# Substitutions in a minibinder against a Parcubacteria proteasome protein

The target is the proteasome endopeptidase complex from the Parcubacteria group, or possibly one domain of it.

Target sequence: MTCIVAVTDGETVVMGGDSAAVHGLRLTVRNDRKVFLRSGGKAKMEWTFGFTTSFRMGQLIQYELELPEVDERDREDLFRFMVTKFIPKLRDCLKSGGWATKENEKEGGGVFIVGLLGKLFFIDGDFHVGVLNDPFVAVGCGDDLAKGSLYTSRGTKDLKKRVRLALLAAQRFSAGVREPFTIIESKYTKSA

Starting binder sequence: DKEFEMTEEELRRFFDRFDALDPEGYERAFRYFKRELGLEEEEARSVFDFFFEMYERFFGARRR

Folding the sequences together gives this model.
């Protein structure tokens, strides 16, 4: 069970995740993190990732995924970049790592959140890219509770506090969401 | 990694023993649990609450 939460103010992305792996009445508090930073390209562009679904998928995204370069045209339409450049790299990575499922000629991945250039995207199991109307997102166990918390805290400027409160809300009513929480931050400032 | 597990019967017996659906019973059960596992306060509370929530789900309605 996993809860991943992210918020942005257009410059700073803050993302948090819990540490629980649950199988029946067995709780494992994992040392490997569900949220992490990656640096890609010559400019060392910072990406944030938070995964659900599988620790194996998370490991492939963290250690094996080739991050495509983001050129100036891509910056103008980051959604198109995610769909046309990021997703093919992701599919190749998951297939090469033996994670991508193939049932009835359909390949599947998993659910995770991506932060890039101050923006948030979610990736669904069928590899579609979602862009949300709200500047926040939650996925996994207790995600509606976390979203409710983020909605009510939208007047608070401390993004890390909002993320922690959202994870606490999910934990309060979701046995599969457990401390310690990992909270990461990535700041993007548009060049003048 | 740390792993914690109870059988369904162990879960029932432990929390019933302390009358853990009552707030005072909950705290007695928590203090016993923390002491027996030798865990720090925050970690103990997190793990304990996982099992308490499972107990509530499986057995809470029968007590009420």
């Amino acid at each position: 069970m996993t809860c991943i939460v992210a918020v942005t103010d257009g410059e700073t992305v803050v993302m948090g995740g819990d540490s629980a792996a649950v199988h029946g009445l067995r709780l494992t508090v994992r040392n490997d993190r569900k949220v992490f930073l990656r640096s890609g390209g010559k400019a060392k562009m910072e990406w944030t990732f938070g995964f659900t679904t599988s620790f194996r998928m998370g490991q492939l995204i963290q250690y094996e995924l080739e991050l495509p370069e983001v050129d100036e045209r891509d910056r103008e339409d980051l959604f198109r970049f995610m769909v046309t450049k990021f997703i093919p790299k992701l599919r190749d990575c998951l297939k090469s790592g033996g994670w991508a499922t193939k049932e009835n000629e359909k390949e599947g991945g998993g659910v995770f959140i991506v932060g890039l250039l101050g923006k948030l995207f979610f990736i669904d199991g069928d590899f579609h890219v979602g862009v949300l109307n709200d500047p926040f997102v939650a996925v996994g166990c207790g995600d509606d509770l976390a979203k409710g918390s983020l909605y009510t805290s939208r007047g608070t400027k401390d993004l890390k506090k909002r993320v922690r409160l959202a994870l606490l809300a999910a934990q309060r009513f979701s046995a599969g969401v457990r401390e310690p929480f990992t909270i990461i931050e990535s700041k993007y400032t548009k060049s003048a | 990694d740390k792993e914690f597990e109870m059988t369904e019967e162990e879960l029932r017996r432990f929390f019933d023993r302390f009358d853990a659906l009552d707030p005072e019973g909950y705290e007695r059960a928590f203090r016993y649990f923390k002491r027996e596992l030798g865990l720090e306060e925050e970690e103990a509370r997190s793990v304990f609450d996982f099992f308490f929530e499972m107990y509530e789900r499986f057995f809470g309605a029968r007590r009420r």

All structures here are predicted, and the binding outcomes are computed from them rather than measured.

## The binder's strand and third helix

The first variant carries K2Y, in the binder's strand, where K2 shares a backbone hydrogen bond with target V29. Predicted binding worsens, so the starting design remains the incumbent, meaning the best design so far. The variant cannot be placed reliably on the target, which leaves the cause unclear: tyrosine could in principle make the same backbone bond.

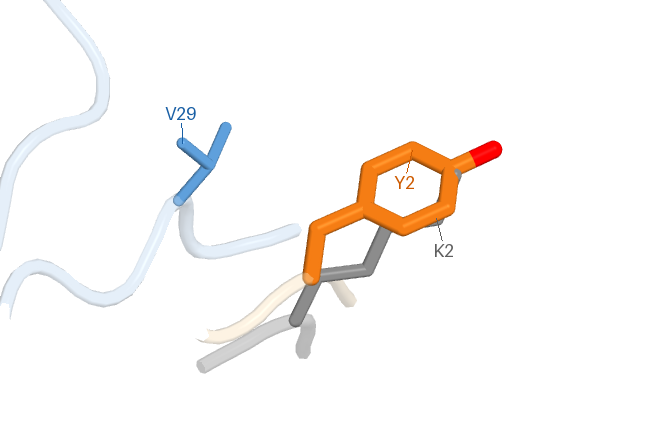
Close-up of K2Y beside target V29, with the old side chain in gray, the new one in orange and the target in blue. The close-ups each come from a single predicted structure, whose polar contacts are dashed; some don't hold up in repeat predictions, and the text doesn't count them.

S46H changes a serine in the binder's third helix whose backbone hydrogen-bonds to target R178. Under this variant, interaction with the target is expected to be disfavoured, and serine stays. No dependable bound arrangement emerges, but a histidine ring may be too bulky where the helix approaches the target's loop.

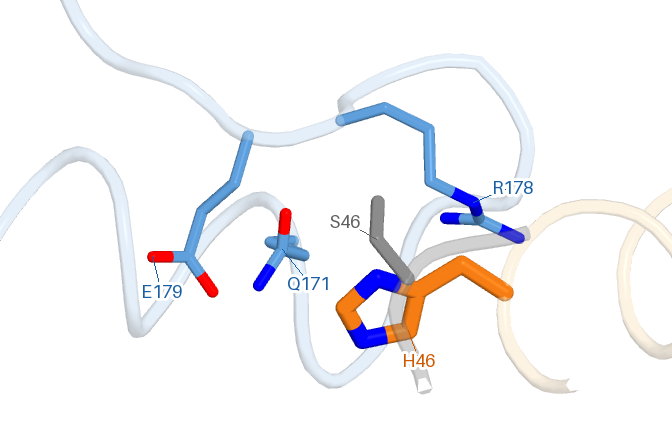
S46H with target Q171, R178 and E179.

One turn along, F50W enlarges a ring that rests against target V22, L27 and A175. The variant is predicted to bind about as well as the incumbent and is not adopted. Tryptophan touches target V22, L25, L27 and R178 and hydrogen-bonds to the backbone of A175. However, binder S46 and E53 lose their hydrogen bonds to the target, and binder V47 leaves target L27, so gains and losses plausibly cancel.

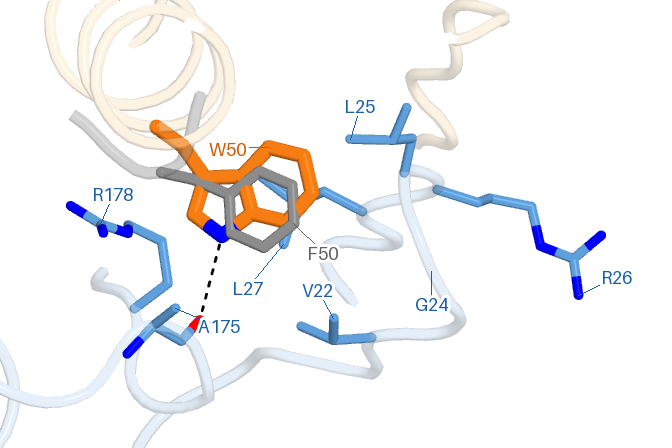
F50W among target residues including V22, L25, L27, A175 and R178.

Binder E53, also in the third helix, lies against target A175 and hydrogen-bonds to its backbone. If E53Q is introduced, the computed verdict for binding is improvement, and this variant becomes the incumbent. Glutamine keeps both contacts and adds a hydrogen bond to the backbone of target Q171, while binder F50 gains contact with target L25. An amide can donate hydrogen bonds to backbone carbonyls, as a charged carboxylate cannot, which probably explains the gain.

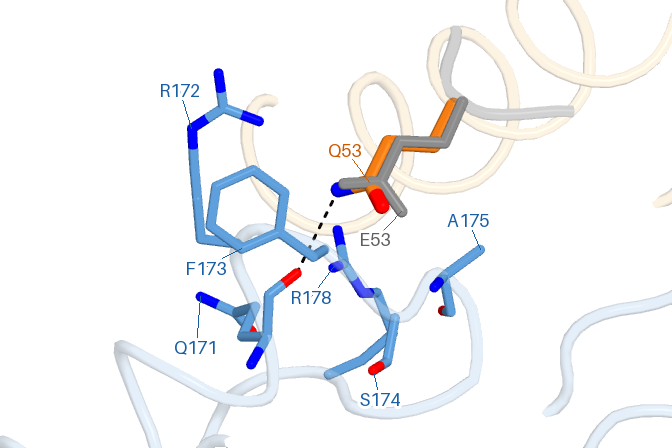
E53Q with target Q171 through A175 and R178.

Nearer the start of that helix, E43L replaces a glutamate with no consistent target contact. Carrying it, the binder forms a modelled interaction stronger than the incumbent's, so E43L+E53Q goes forward. Leucine settles against target V29, likely extending the hydrophobic interface. Binder S46 also gains contact with target E179, and binder E42 no longer sits near that residue's like charge, either of which may contribute.

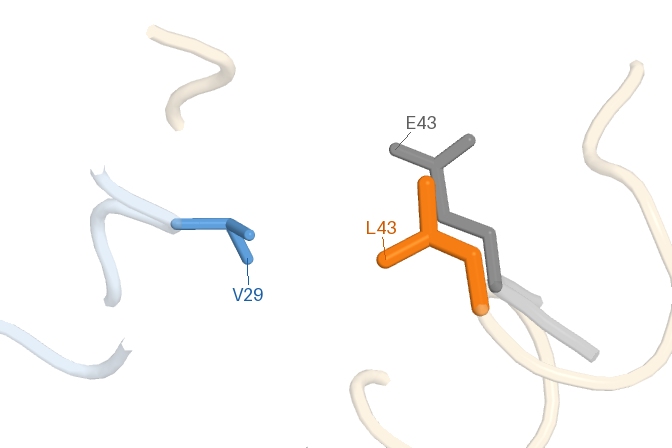
E43L beside target V29.

## The paired strands

K2R swaps one positive side chain for another at the binder position whose backbone pairs with target V29. Predicted binding holds, and the incumbent keeps lysine. Arginine makes the same backbone bond and adds no contact, which fits the unchanged result.

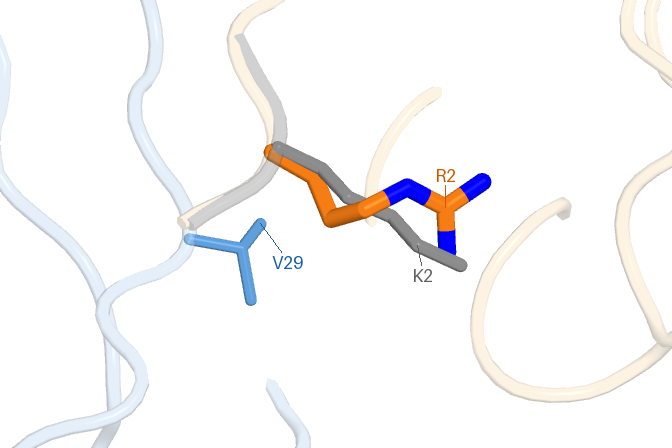
K2R beside target V29.

Farther along the strand, E5M replaces a glutamate that leans on target R26. With this substitution, interaction is predicted to be disfavoured, and it is set aside. Methionine still touches target R26, but the neighbouring binder residue M6 loses its backbone hydrogen bond with target L25. Glutamate near the positive arginine may help hold this end of the strand in place.

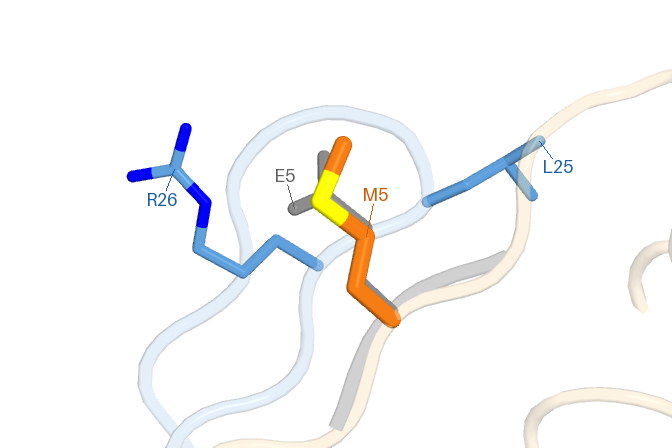
E5M with target L25 and R26.

F4D alters the middle of the strand, where binder F4 pairs backbone to backbone with target L27. The variant is predicted to bind far worse and is dropped. Its position on the target is uncertain, so its contacts cannot be read. Aspartate is charged and generally poor at forming strands, so it may undermine the pairing and remove hydrophobic support.

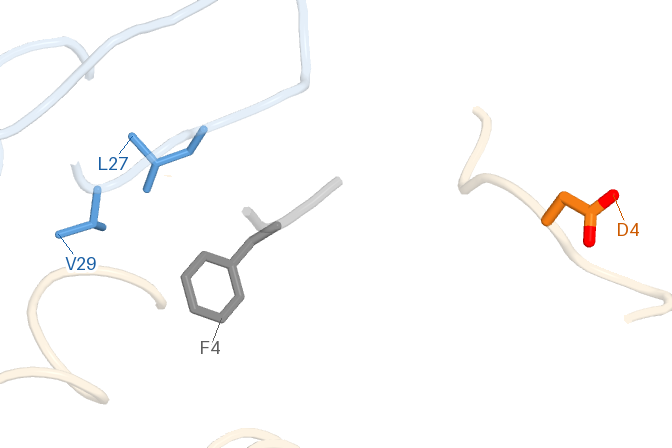
F4D laid onto the earlier design's pose, with target L27 and V29.

## The helix face and the strand's edge

E42M changes a third-helix glutamate that has no persistent target contact in the incumbent. Once it is introduced, the verdict for predicted binding is improvement, making E42M+E43L+E53Q the incumbent. Methionine lies against target E179 and P180. A flexible, nonpolar chain probably suits the proline ring and the carbon portion of the target's glutamate better than another acid does.

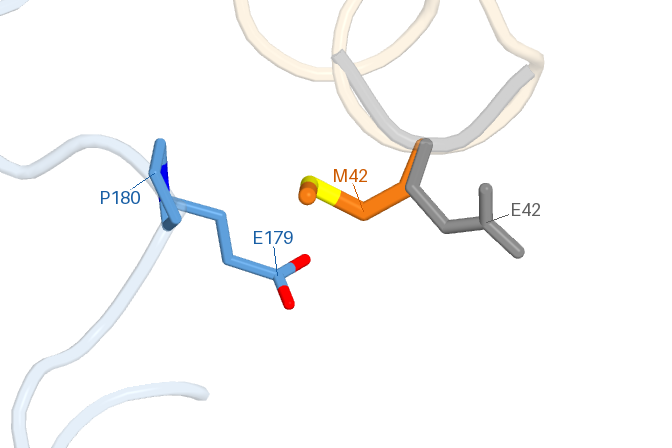
E42M with target E179 and P180.

In the same helix, binder F51 only grazes target L25. Carrying F51E, the binder is expected to interact far more weakly than the incumbent, so phenylalanine is retained. No trustworthy complex is obtained, and such a slight contact hardly explains the loss. The ring may support the binder's own core, where a charge would be costly.

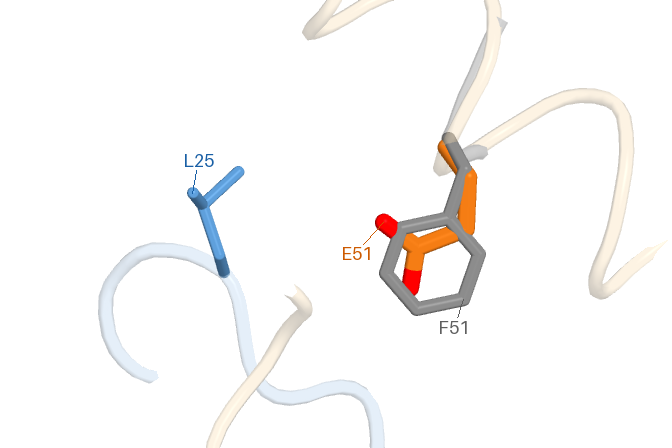
F51E laid onto the earlier design's pose, with target L25.

Back on the strand, K2Q removes the charge from the lysine whose backbone bonds to target V29. Computed binding stays about level, and the incumbent stands. The backbone bond persists with glutamine, suggesting that positive charge is dispensable here.

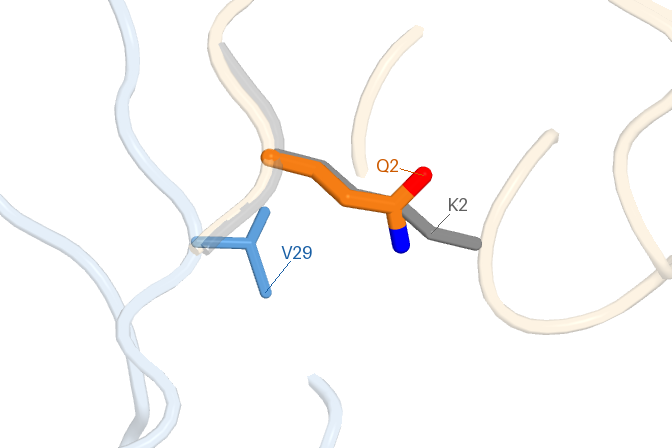
K2Q beside target V29.

D49A trims a third-helix aspartate that just brushes target R178. Under this variant, the modelled interaction is disfavoured, and aspartate stays. Alanine is likewise in marginal contact with target R178, while binder Q53 gains a hydrogen bond to the backbone of target R172. These contacts do not explain the decline, though a longer-range attraction between acid and arginine may have been lost.

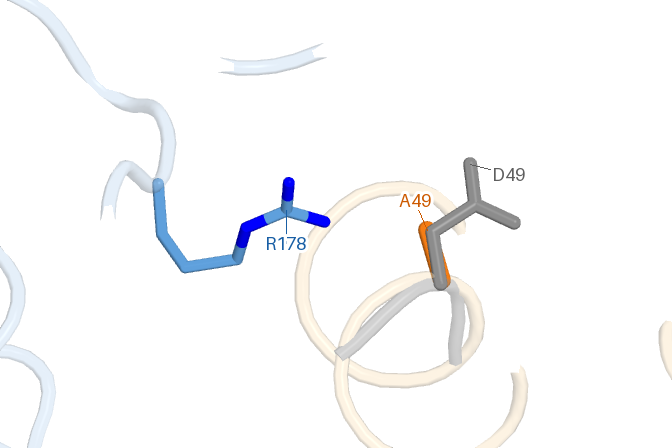
D49A beside target R178.

K2R returns, now in a binder that includes M42, with the lysine still paired to target V29. This variant is predicted to bind about as well as the incumbent and is not carried forward. Arginine again preserves only the backbone bond, so the substitution at binder position 42 seems to have little bearing on this site.

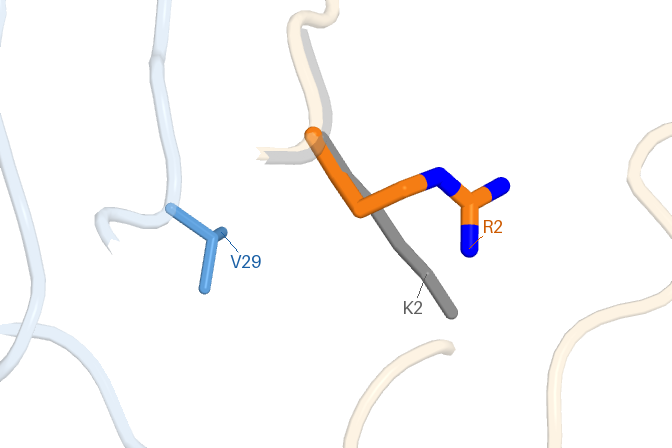
K2R with target V29.

## The target loop from R178 to P180

M42H replaces the binder methionine that rests on target E179 and P180. If it is introduced, the expected result for binding is impairment, so methionine remains. Histidine touches target E179 and hydrogen-bonds to it, but gives up P180. Nonpolar contact with the proline appears to be worth more than a polar bond that must compete with water.

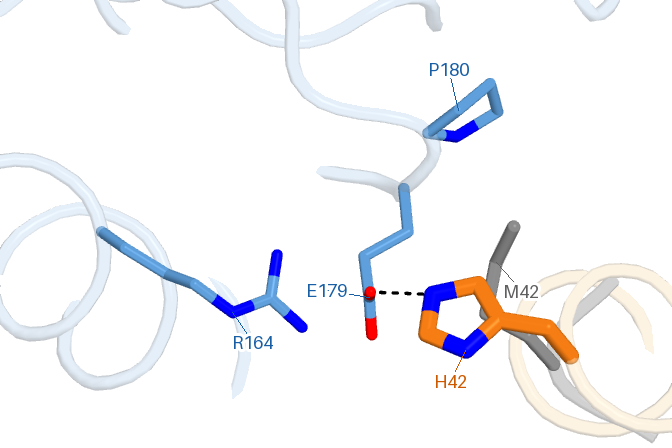
M42H with target R164, E179 and P180.

In the incumbent, binder S46 hydrogen-bonds through its backbone to target R178, bonds to the backbone of target E179 and sits against that residue. Carrying S46A, the binder forms a far weaker predicted interaction, and the substitution is discarded. Alanine still touches target E179, but both hydrogen bonds vanish, and binder L11 in the first helix loses target L25. Together with the histidine result at position 46, this suggests that a small side chain with a hydroxyl helps seat the binder.

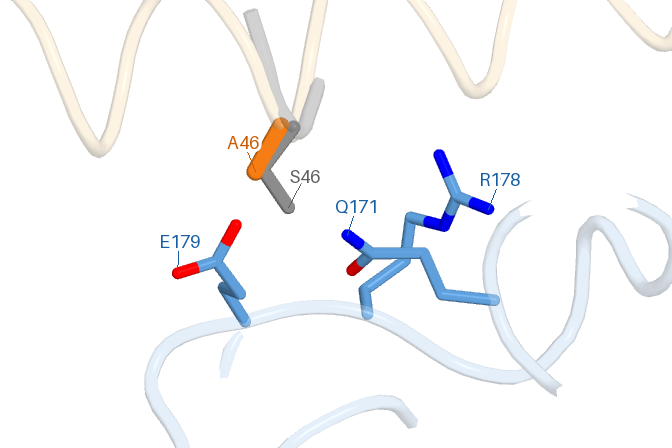
S46A with target Q171, R178 and E179.

D49E lengthens the binder acid that skims target R178. Predicted binding is essentially unchanged, and the incumbent keeps aspartate. Glutamate also makes only glancing contact, and binder Q53 again gains a bond to the backbone of target R172. Since that bond appears with alanine too, the retained negative charge is the likelier reason glutamate is tolerated.

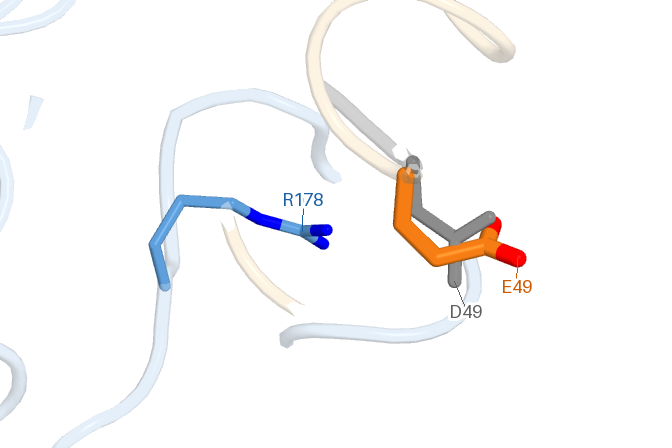
D49E beside target R178.

## The whole interface

The best design of the series carries E42M+E43L+E53Q. It is predicted to bind far better than the start, and its interface is modelled with confidence.

Final binder sequence: DKEFEMTEEELRRFFDRFDALDPEGYERAFRYFKRELGLEEMLARSVFDFFFQMYERFFGARRR

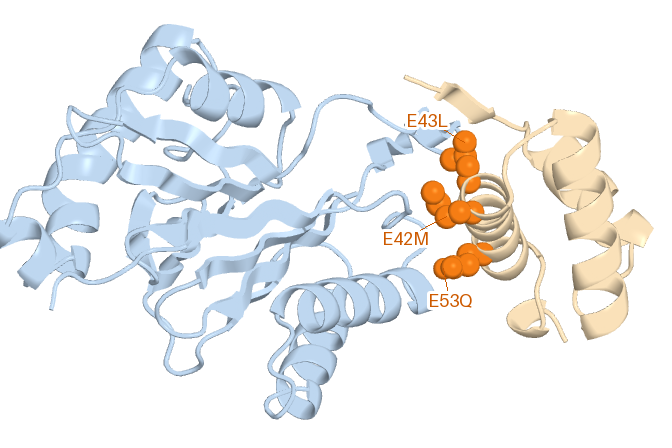
The final complex, with the target in pale blue, the binder in pale orange and the side chains that differ from the start as orange spheres.

The predictions favour a binder that pairs with the target's strand, using the backbones of binder K2, F4 and M6 against target V29, L27 and L25, respectively. Binder D1 and E3 add salt bridges to target R30 and R26, though neither was varied. Binder position 4 strongly prefers phenylalanine to aspartate, and position 5 prefers glutamate to methionine. Position 2 accepts flexible polar chains (lysine, arginine or glutamine) but fares worse with tyrosine.

Hydrophobic side chains cover target V22, L25, L27 and V29, supplied by binder F4, L11, L43, V47, F50, M54 and F58. Enlarging binder F50 to tryptophan brings no net benefit. Facing the target's stretch from Q171 to P180, the predictions favour nonpolar methionine at binder position 42, a small hydroxyl at 46, an acid at 49 and an amide at 53. The substitutions most worth avoiding put an acid in place of binder F4 or F51, or strip the hydroxyl from binder S46.